The target was small ribosomal subunit protein uS7 from Mycoplasmopsis pulmonis.

Target sequence: MSRKHKAPIRTVLADPVFNMVVVTKLVNTIMLDGKKSIAQNIVYSAFDIIKEKTGREPYEVFQEALNNITPLLEIRTRRIGGSNYQVPTEVSKRRQQTLSLRWLTNYARLRNEKTMDLRLANEIIDASNKTGGAIKKREDTHKMAEANRAFAHFRW

Starting minibinder sequence: QRYPSNVSPDEQAEVLQALIKAYIRYRNEGYSPEEARDRTLEELKRSSPPKYTEAMILMLDEIKRAVQ

Structure prediction before any mutation:
Amino acid sequence: MSRKHKAPIRTVLADPVFNMVVVTKLVNTIMLDGKKSIAQNIVYSAFDIIKEKTGREPYEVFQEALNNITPLLEIRTRRIGGSNYQVPTEVSKRRQQTLSLRWLTNYARLRNEKTMDLRLANEIIDASNKTGGAIKKREDTHKMAEANRAFAHFRW
Amino acid sequence: QRYPSNVSPDEQAEVLQALIKAYIRYRNEGYSPEEARDRTLEELKRSSPPKYTEAMILMLDEIKRAVQ
Repeated sequence: MSRKHKAPIRTVLADPVFNMVVVTKLVNTIMLDGKKSIAQNIVYSAFDIIKEKTGREPYEVFQEALNNITPLLEIRTRRIGGSNYQVPTEVSKRRQQTLSLRWLTNYARLRNEKTMDLRLANEIIDASNKTGGAIKKREDTHKMAEANRAFAHFRW
Repeated sequence: QRYPSNVSPDEQAEVLQALIKAYIRYRNEGYSPEEARDRTLEELKRSSPPKYTEAMILMLDEIKRAVQ
């Protein structure tokens, strides 16, 4: 099946409020069980909370948060000479956005606030200030990549 | 650097990843590079054959330098 077909390229429509594709991608990343209207309400309510708490335009804070979360390096397993190695690899622009949205969502879900809109808002605000769980994930990912780079020439 | 004659490359790679993960975790907990190195060595030494200790020390020195 998959070996006979080109991977489909999904066109993601801009969101109706900010007219930005990345906002729709955030909704899609948050969505569970196909419940897009619930995910949309969470995202737009989170943006209202961001406006209330910071006094800034929510999309601007959100973009800063994504820029700060975006990984440049990750590790990938490669098979070399019959053995598996963890190799530092530059992250493509497309994957950079996917990872930043995924980490933002995942670490928002781990927060202790009572509602998801508040969790998402606070994670975005924290990430815009270079703190929070998603930022920590980025930092750890880069540290892992840099540590493994040091061993690219290492032979025990 | 060379592999010890009786340790497979896959086994050494597993030890390396365990050392990197533990070192970064201790640094994230606020320990200095030297304290993180020492704690990582003690943690992994207990679950590793003694013949790996010298290699782990060498690897941790490199990890400490690379991660800062």

All structures and changes in binding described here were computed rather than measured, and reflect how a structure prediction model rated each variant's interface.

## Trial 1: Arg2 to Ala

Arg2, in the binder's N-terminal loop, only grazed target Trp156 and was mutated to Ala. The prediction placed this variant above the starting design, making it the incumbent, the best design so far and the parent of the next trial. Ala2 made no lasting contact with the target, so the contacts did not explain the gain.

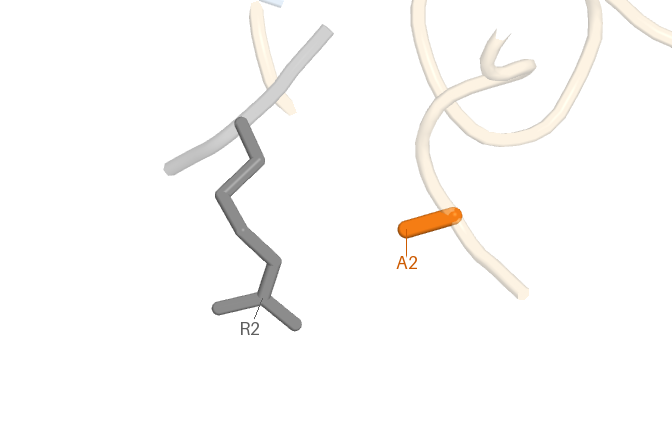
Arg2 to Ala, with the old binder laid onto the new pose, the old side chain gray and the new one orange; target residues, blue in close-ups, were too distant to draw. The close-ups each come from a single predicted structure, whose polar contacts are dashed; the text counts only contacts that most of the models share.

## Trial 2: Asp10 to Asn

Binder Asp10, in helix 1, rested against target Ser83 and was changed to its neutral counterpart, Asn. For predicted binding, the mutation was harmful, and it was dropped. Asn10 still met Ser83 and hydrogen-bonded to the backbone of target Asn84, but binder Pro4, Val7 and Gln12 each lost an interaction with target Trp156. Those losses may have outweighed the local gain.

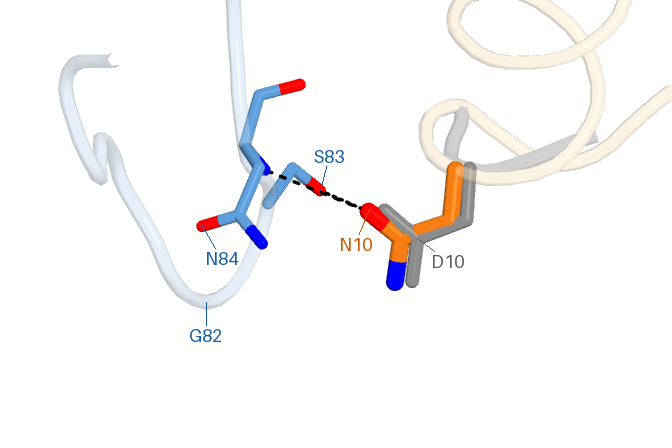
Asp10 to Asn, beside target Gly82, Ser83 and Asn84.

## Trial 3: Leu16 to Met

Leu16, in binder helix 1, lay against target Phe151 and was replaced by Met. After this mutation, the expected affinity was far lower, so Leu stayed. The variant could not be placed reliably on the target. Both residues are hydrophobic, which suggested that the site depended on leucine's compact, branched shape.

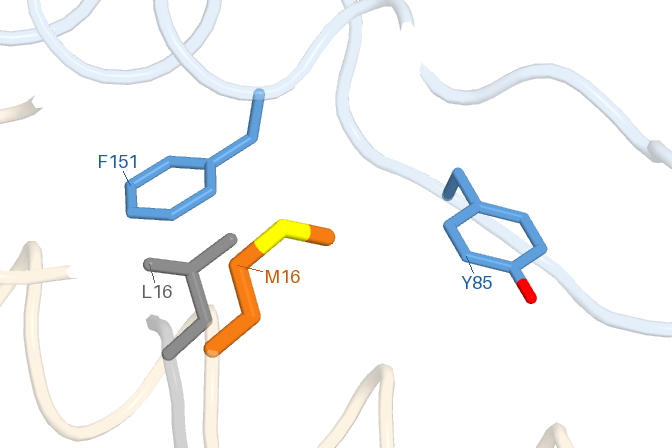
Leu16 to Met, with target Tyr85 and Phe151.

## Trial 4: Tyr3 to Gln

Binder loop residue Tyr3, which contacted target Phe154 and Trp156, became Gln. In this variant, modelled recognition of the target was poorer than in the incumbent, which was retained. Gln3 reached only Trp156, and binder Pro4 lost its contact with that residue. A polar amide was probably a less suitable partner for this aromatic patch than a broad nonpolar surface.

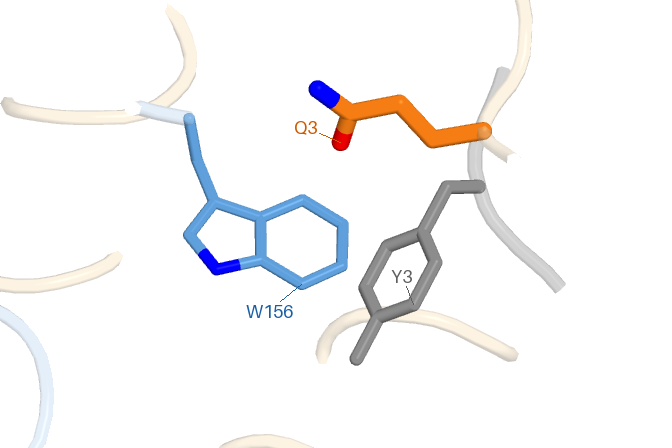
Tyr3 to Gln near target Trp156, with the old binder laid onto the new pose.

## Trial 5: Gln17 to Thr

Gln17 of binder helix 1, which touched target Gln86 and hydrogen-bonded to target Asn148, was mutated to Thr. The calculation ranked the variant far below the incumbent, and it was discarded. No dependable bound structure emerged. Threonine was probably too short to bridge the two target residues, and its β-branching also tends to suit helices poorly.

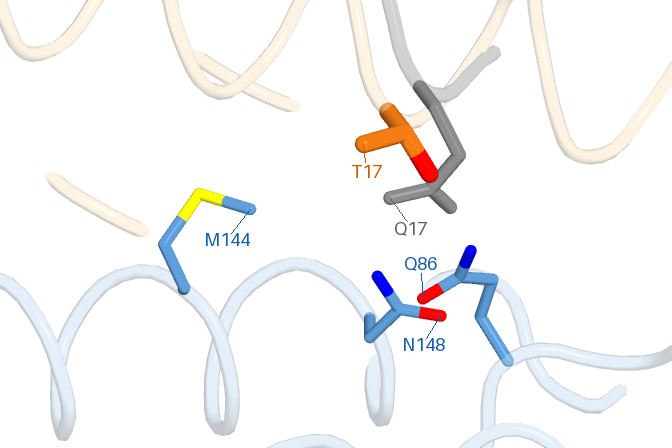
Gln17 to Thr, with target Gln86, Met144 and Asn148.

## Trial 6: Val67 to Leu

Val67, in binder helix 3, sat against target Lys143 and Ala147 and was lengthened to Leu. The mutation benefited predicted binding and was carried forward. Leu67 kept both contacts and added target Glu146; elsewhere, binder Tyr3 gained target Arg155, while binder Pro4 left target Trp156. Leucine's longer reach and greater preference for helices may both have helped.

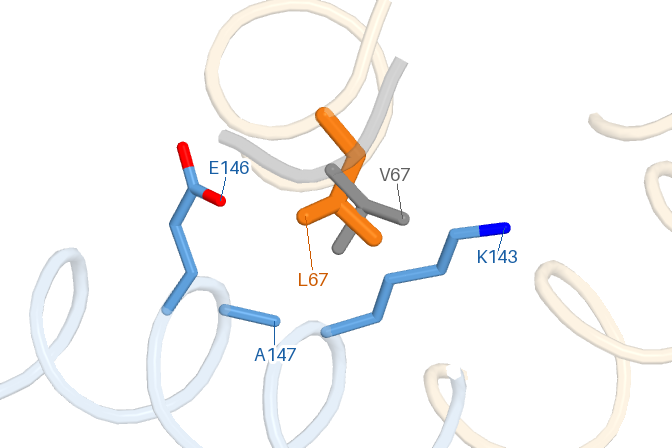
Val67 to Leu, with target Lys143, Glu146 and Ala147.

## Trial 7: Ala66 to Val

The neighboring binder residue, Ala66, only brushed target Glu146 and Ala150 and was enlarged to Val. Afterward, the computed affinity was far higher, and the variant became the incumbent. Val66 settled against both residues, while binder Pro4 regained target Trp156 and binder Tyr3 released target Arg155. The added methyl groups probably filled a gap between the binder and target helices.

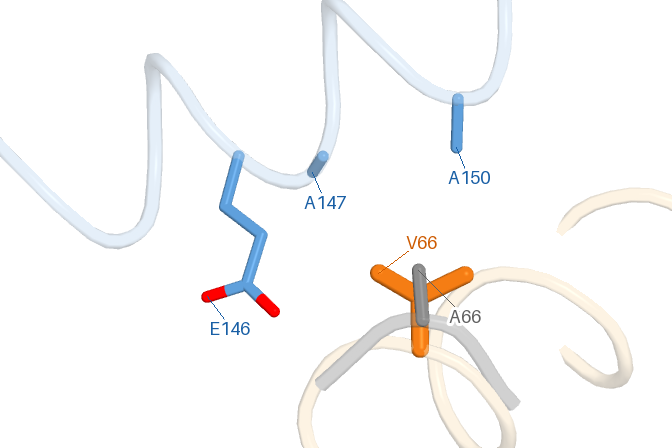
Ala66 to Val, with target Glu146, Ala147 and Ala150.

## Trial 8: Positions 20, 24 and 44

Three binder mutations came together: Ile20 to Pro, Ile24 to Val and Leu44 to Glu. In helix 1, Ile20 had contacted target Met144 and Ala147, and Ile24 had covered target Asp140, Lys143 and Met144. Leu44, in helix 2, had no stable target contact. Predicted recognition was far poorer than in the incumbent, and the set was rejected.

The binding arrangement became uncertain. Proline could have distorted helix 1, valine thinned the packing, or glutamate disturbed the fold, but their effects could not be separated.

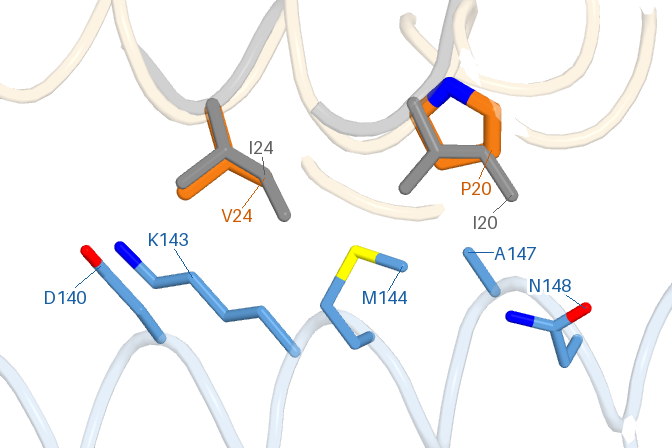
Ile20 to Pro and Ile24 to Val, laid onto the earlier pose beside target Asp140, Lys143, Met144, Ala147 and Asn148.

## Trial 9: Tyr52 to Leu

Tyr52, in binder helix 3, leaned on target Trp156 and was changed to Leu. The prediction put this variant below the incumbent, so Tyr remained. Leu52 still touched Trp156, but the hydrogen bond from binder Gln12 moved from that residue's backbone to its side chain. The aromatic ring may have supported the tryptophan in a more favorable position.

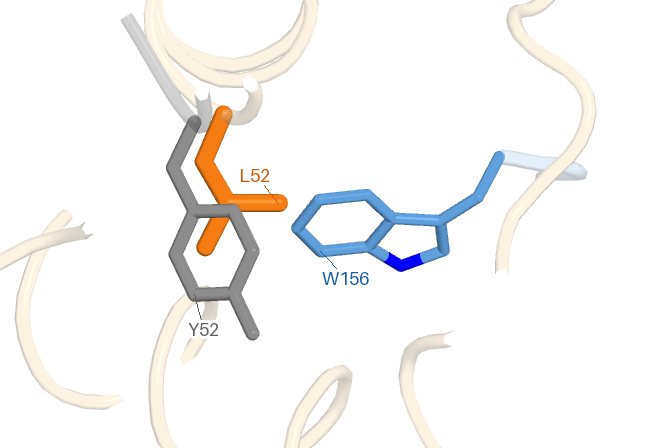
Tyr52 to Leu, beside target Trp156.

## Trial 10: Positions 3, 9 and 13

This trial combined Tyr3 to Ile in the binder's loop with Pro9 to His and Ala13 to Asp in helix 1. Tyr3 had contacted target Phe154 and Trp156, whereas Pro9 and Ala13 had scarcely reached target Ser83 and Asn84, respectively. For modelled binding, the combination was beneficial, and all three mutations were kept.

Ile3 retained only Trp156. His9 lay against target Ser83 and Tyr85 and hydrogen-bonded to the Asn84 backbone, while Asp13 hydrogen-bonded to target Gln86. Fuller engagement of this target strand was a plausible cause, although no mutation could be credited alone.

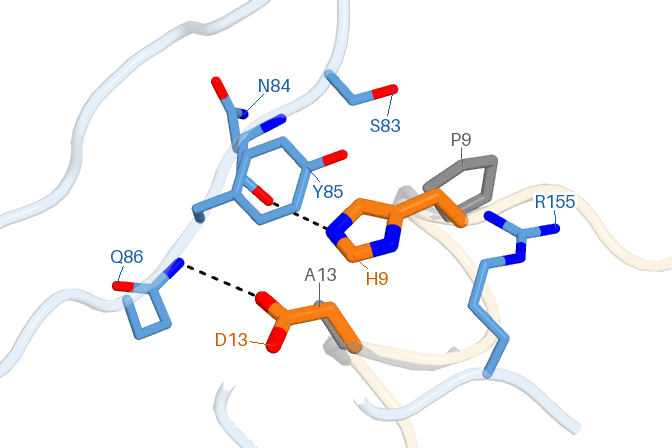
Pro9 to His and Ala13 to Asp, with target Ser83 through Gln86 and Arg155.

## Trial 11: Asp13 to Glu

Binder Asp13, now hydrogen-bonded to target Gln86, was extended to Glu. After the mutation, the predicted affinity was lower, and Asp was retained. Glu13 rested on Gln86 and bonded to its backbone instead. Since the charge was unchanged, the shorter side chain probably offered better geometry.

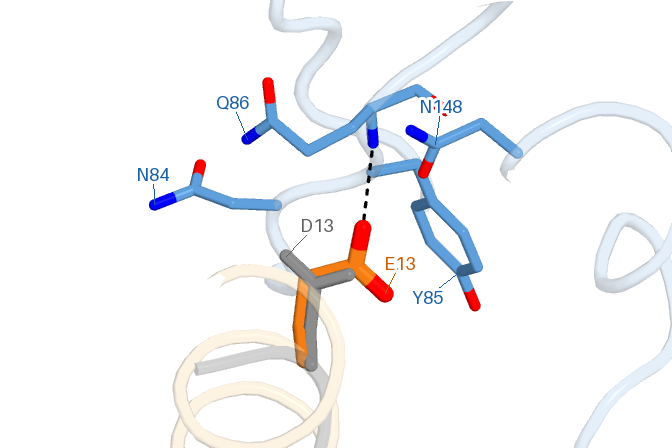
Asp13 to Glu, with target Asn84, Tyr85, Gln86 and Asn148.

## Trial 12: Leu16 to Phe

Binder Leu16, still against target Phe151, was exchanged for Phe. In this variant, computed recognition was far poorer than in the incumbent, and Leu again stayed. Phe16 touched target Ala147 and Asn148 as well as Phe151, and binder Ile3 and Glu62 gained target Phe154. However, binder Val7, Gln12 and Val15 each lost an interaction with target Trp156. The bulky ring apparently made its extra contacts at the expense of the fit nearby.

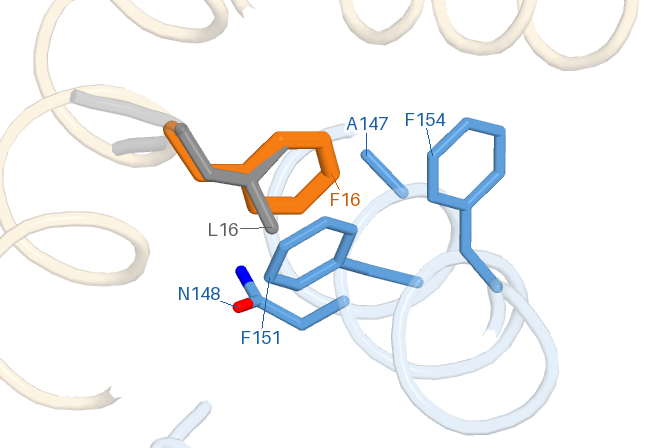
Leu16 to Phe, with target Ala147, Asn148, Phe151 and Phe154.

## Trial 13: Positions 7, 15 and 28

The binder received Val7 to Tyr in its loop, with Val15 to Gly and Asn28 to Tyr in helix 1. Both valines had contacted target Trp156, while Asn28 had touched target Lys136 and hydrogen-bonded to target Asp140. The calculation placed the variant far below the incumbent, and none of the mutations was kept.

No trustworthy complex was obtained. Crowding by either tyrosine, a lost hydrogen bond, or a helix loosened by glycine could each have contributed.

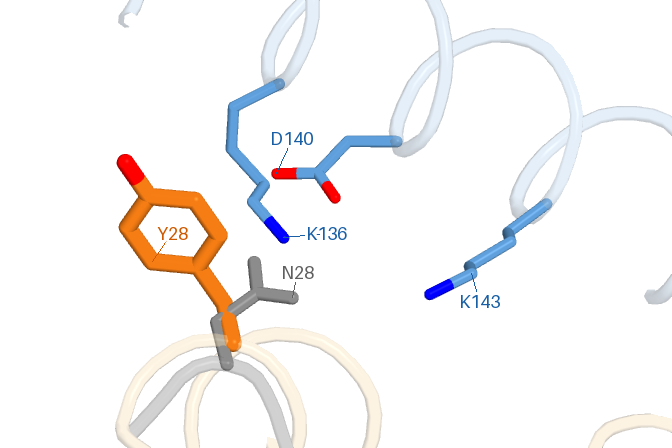
Asn28 to Tyr, laid onto the earlier pose beside target Lys136, Asp140 and Lys143.

## Trial 14: Positions 9, 28 and 66

His9 to Pro, Asn28 to Ser and Val66 to Ala were made together in the binder. His9 had engaged target Ser83 through Tyr85, Asn28 had met target Lys136 and Asp140, and Val66 had covered target Glu146 and Ala150. For predicted binding, the set was very harmful, and the incumbent stood.

Pro9 kept only Ser83, Ser28 merely skimmed Lys136, and Ala66 hardly reached its two partners. The loss at position 66 probably mattered, given trial 7, but its share was not isolated.

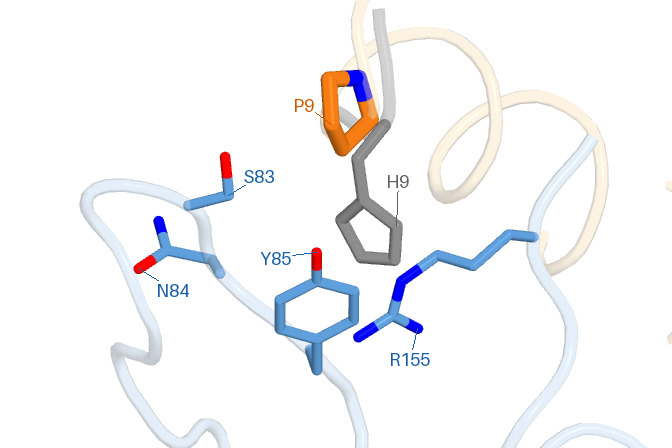
His9 to Pro, with target Ser83, Asn84, Tyr85 and Arg155.

## Trial 15: Gln12 to Glu

Gln12, in binder helix 1, lay against target Trp156 and hydrogen-bonded to its backbone. After mutation to Glu, the expected affinity was lower, so Gln was kept. Glu12 preserved the packing but lost the bond, probably because a carboxylate cannot donate a hydrogen bond as an amide can.

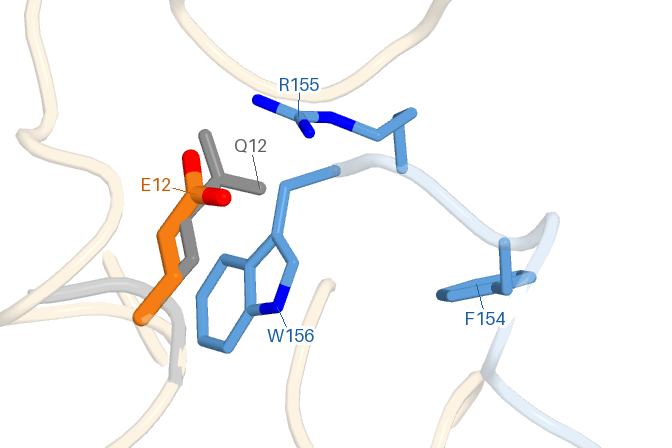
Gln12 to Glu, with target Phe154, Arg155 and Trp156.

## Trial 16: Positions 3, 9 and 52

The binder mutations were Ile3 to Tyr, His9 to Pro and Tyr52 to Lys. Ile3 and Tyr52 had contacted target Trp156, and His9 had engaged target Ser83 through Tyr85. Modelled recognition was poorer than in the incumbent, and the variant was set aside.

Tyr3 still met Trp156, but Lys52 had no persistent target contact, and Pro9 only grazed the strand, without a hydrogen bond. Binder Gln12 lost its bond to the Trp156 backbone, binder Val15 left Trp156, and binder Met59 left target Phe154. The cost may therefore have been spread across both regions.

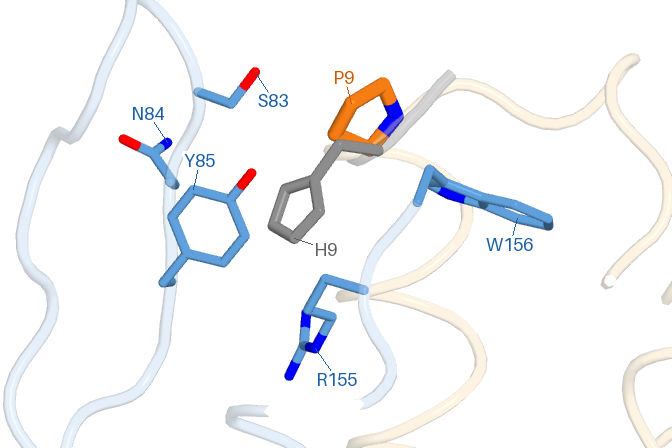
His9 to Pro, with target Ser83, Asn84, Tyr85, Arg155 and Trp156.

## Trial 17: Positions 55, 63 and 67

Binder helix 3 received Ala55 to Leu, Ile63 to Leu and Leu67 to Phe. On the target, Ala55 had touched Trp156, Ile63 had touched Phe151, and Leu67 had spanned Lys143, Glu146 and Ala147. The prediction ranked this variant far below the incumbent, which stayed in place.

The binder shifted on the target. Leu63 kept Phe151, but Phe67 lost Glu146, Leu55 found no stable partner, and binder Val7, Gln12 and Val15 lost interactions with Trp156. Added bulk at position 55 or 67 may have forced the shift, though neither mutation was tested alone.

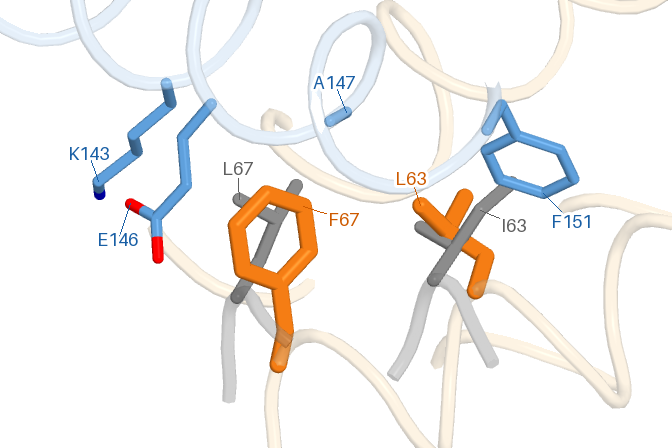
Ile63 to Leu and Leu67 to Phe, with target Lys143, Glu146, Ala147 and Phe151.

## Trial 18: Glu62 to Asp

Glu62, in binder helix 3, rested on target Phe151 and was shortened to Asp. The mutation harmed computed binding and was not adopted. Asp62 still touched Phe151, so the contacts offered no clear explanation. Aspartate's smaller nonpolar surface or weaker preference for helices might have been responsible.

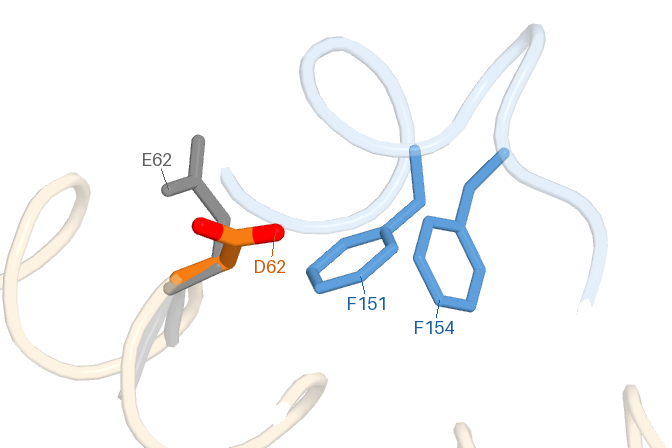
Glu62 to Asp, with target Phe151 and Phe154.

## The resulting design

The best design was the incumbent established in trial 10, with predicted binding far better than at the start. It carried Arg2 to Ala, Tyr3 to Ile, Pro9 to His, Ala13 to Asp, Ala66 to Val and Val67 to Leu.

Final sequence: QAIPSNVSHDEQDEVLQALIKAYIRYRNEGYSPEEARDRTLEELKRSSPPKYTEAMILMLDEIKRVLQ

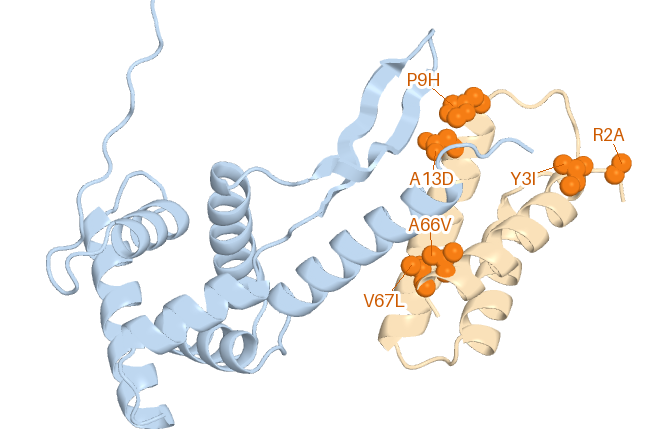
The final complex, with the target pale blue, the binder pale orange and side chains that differ from the start shown as orange spheres.

At the target's aromatic residues, the predictions favored a close, largely nonpolar fit. Binder Ile3, Val7, Val15, Tyr52, Ala55 and Met59 surrounded target Trp156, with the amide of binder Gln12 bonded to its backbone. Target Phe151 was met by binder Leu16, Met59, Glu62 and Ile63, and Leu was strongly preferred to Met or Phe at position 16.

Along the target helix, the favored design used aliphatic side chains at binder positions 20, 24, 66 and 67, with Val66 giving the clearest individual gain. Binder Gln17 and Asn28 supplied amide hydrogen bonds to target Asn148 and Asp140. At the target strand from Ser83 to Gln86, the preferred binder residues were polar: His9, Asp10 and Asp13.

The predictions argued against shortening binder Gln17 or Glu62, lengthening Asp13, neutralizing Asp10 or charging Gln12. Combinations that put proline or glycine in the middle of helix 1 also fared poorly. Modest enlargement was favored at the end of helix 3, whereas bulkier variants that loosened the enclosure of target Trp156 were not.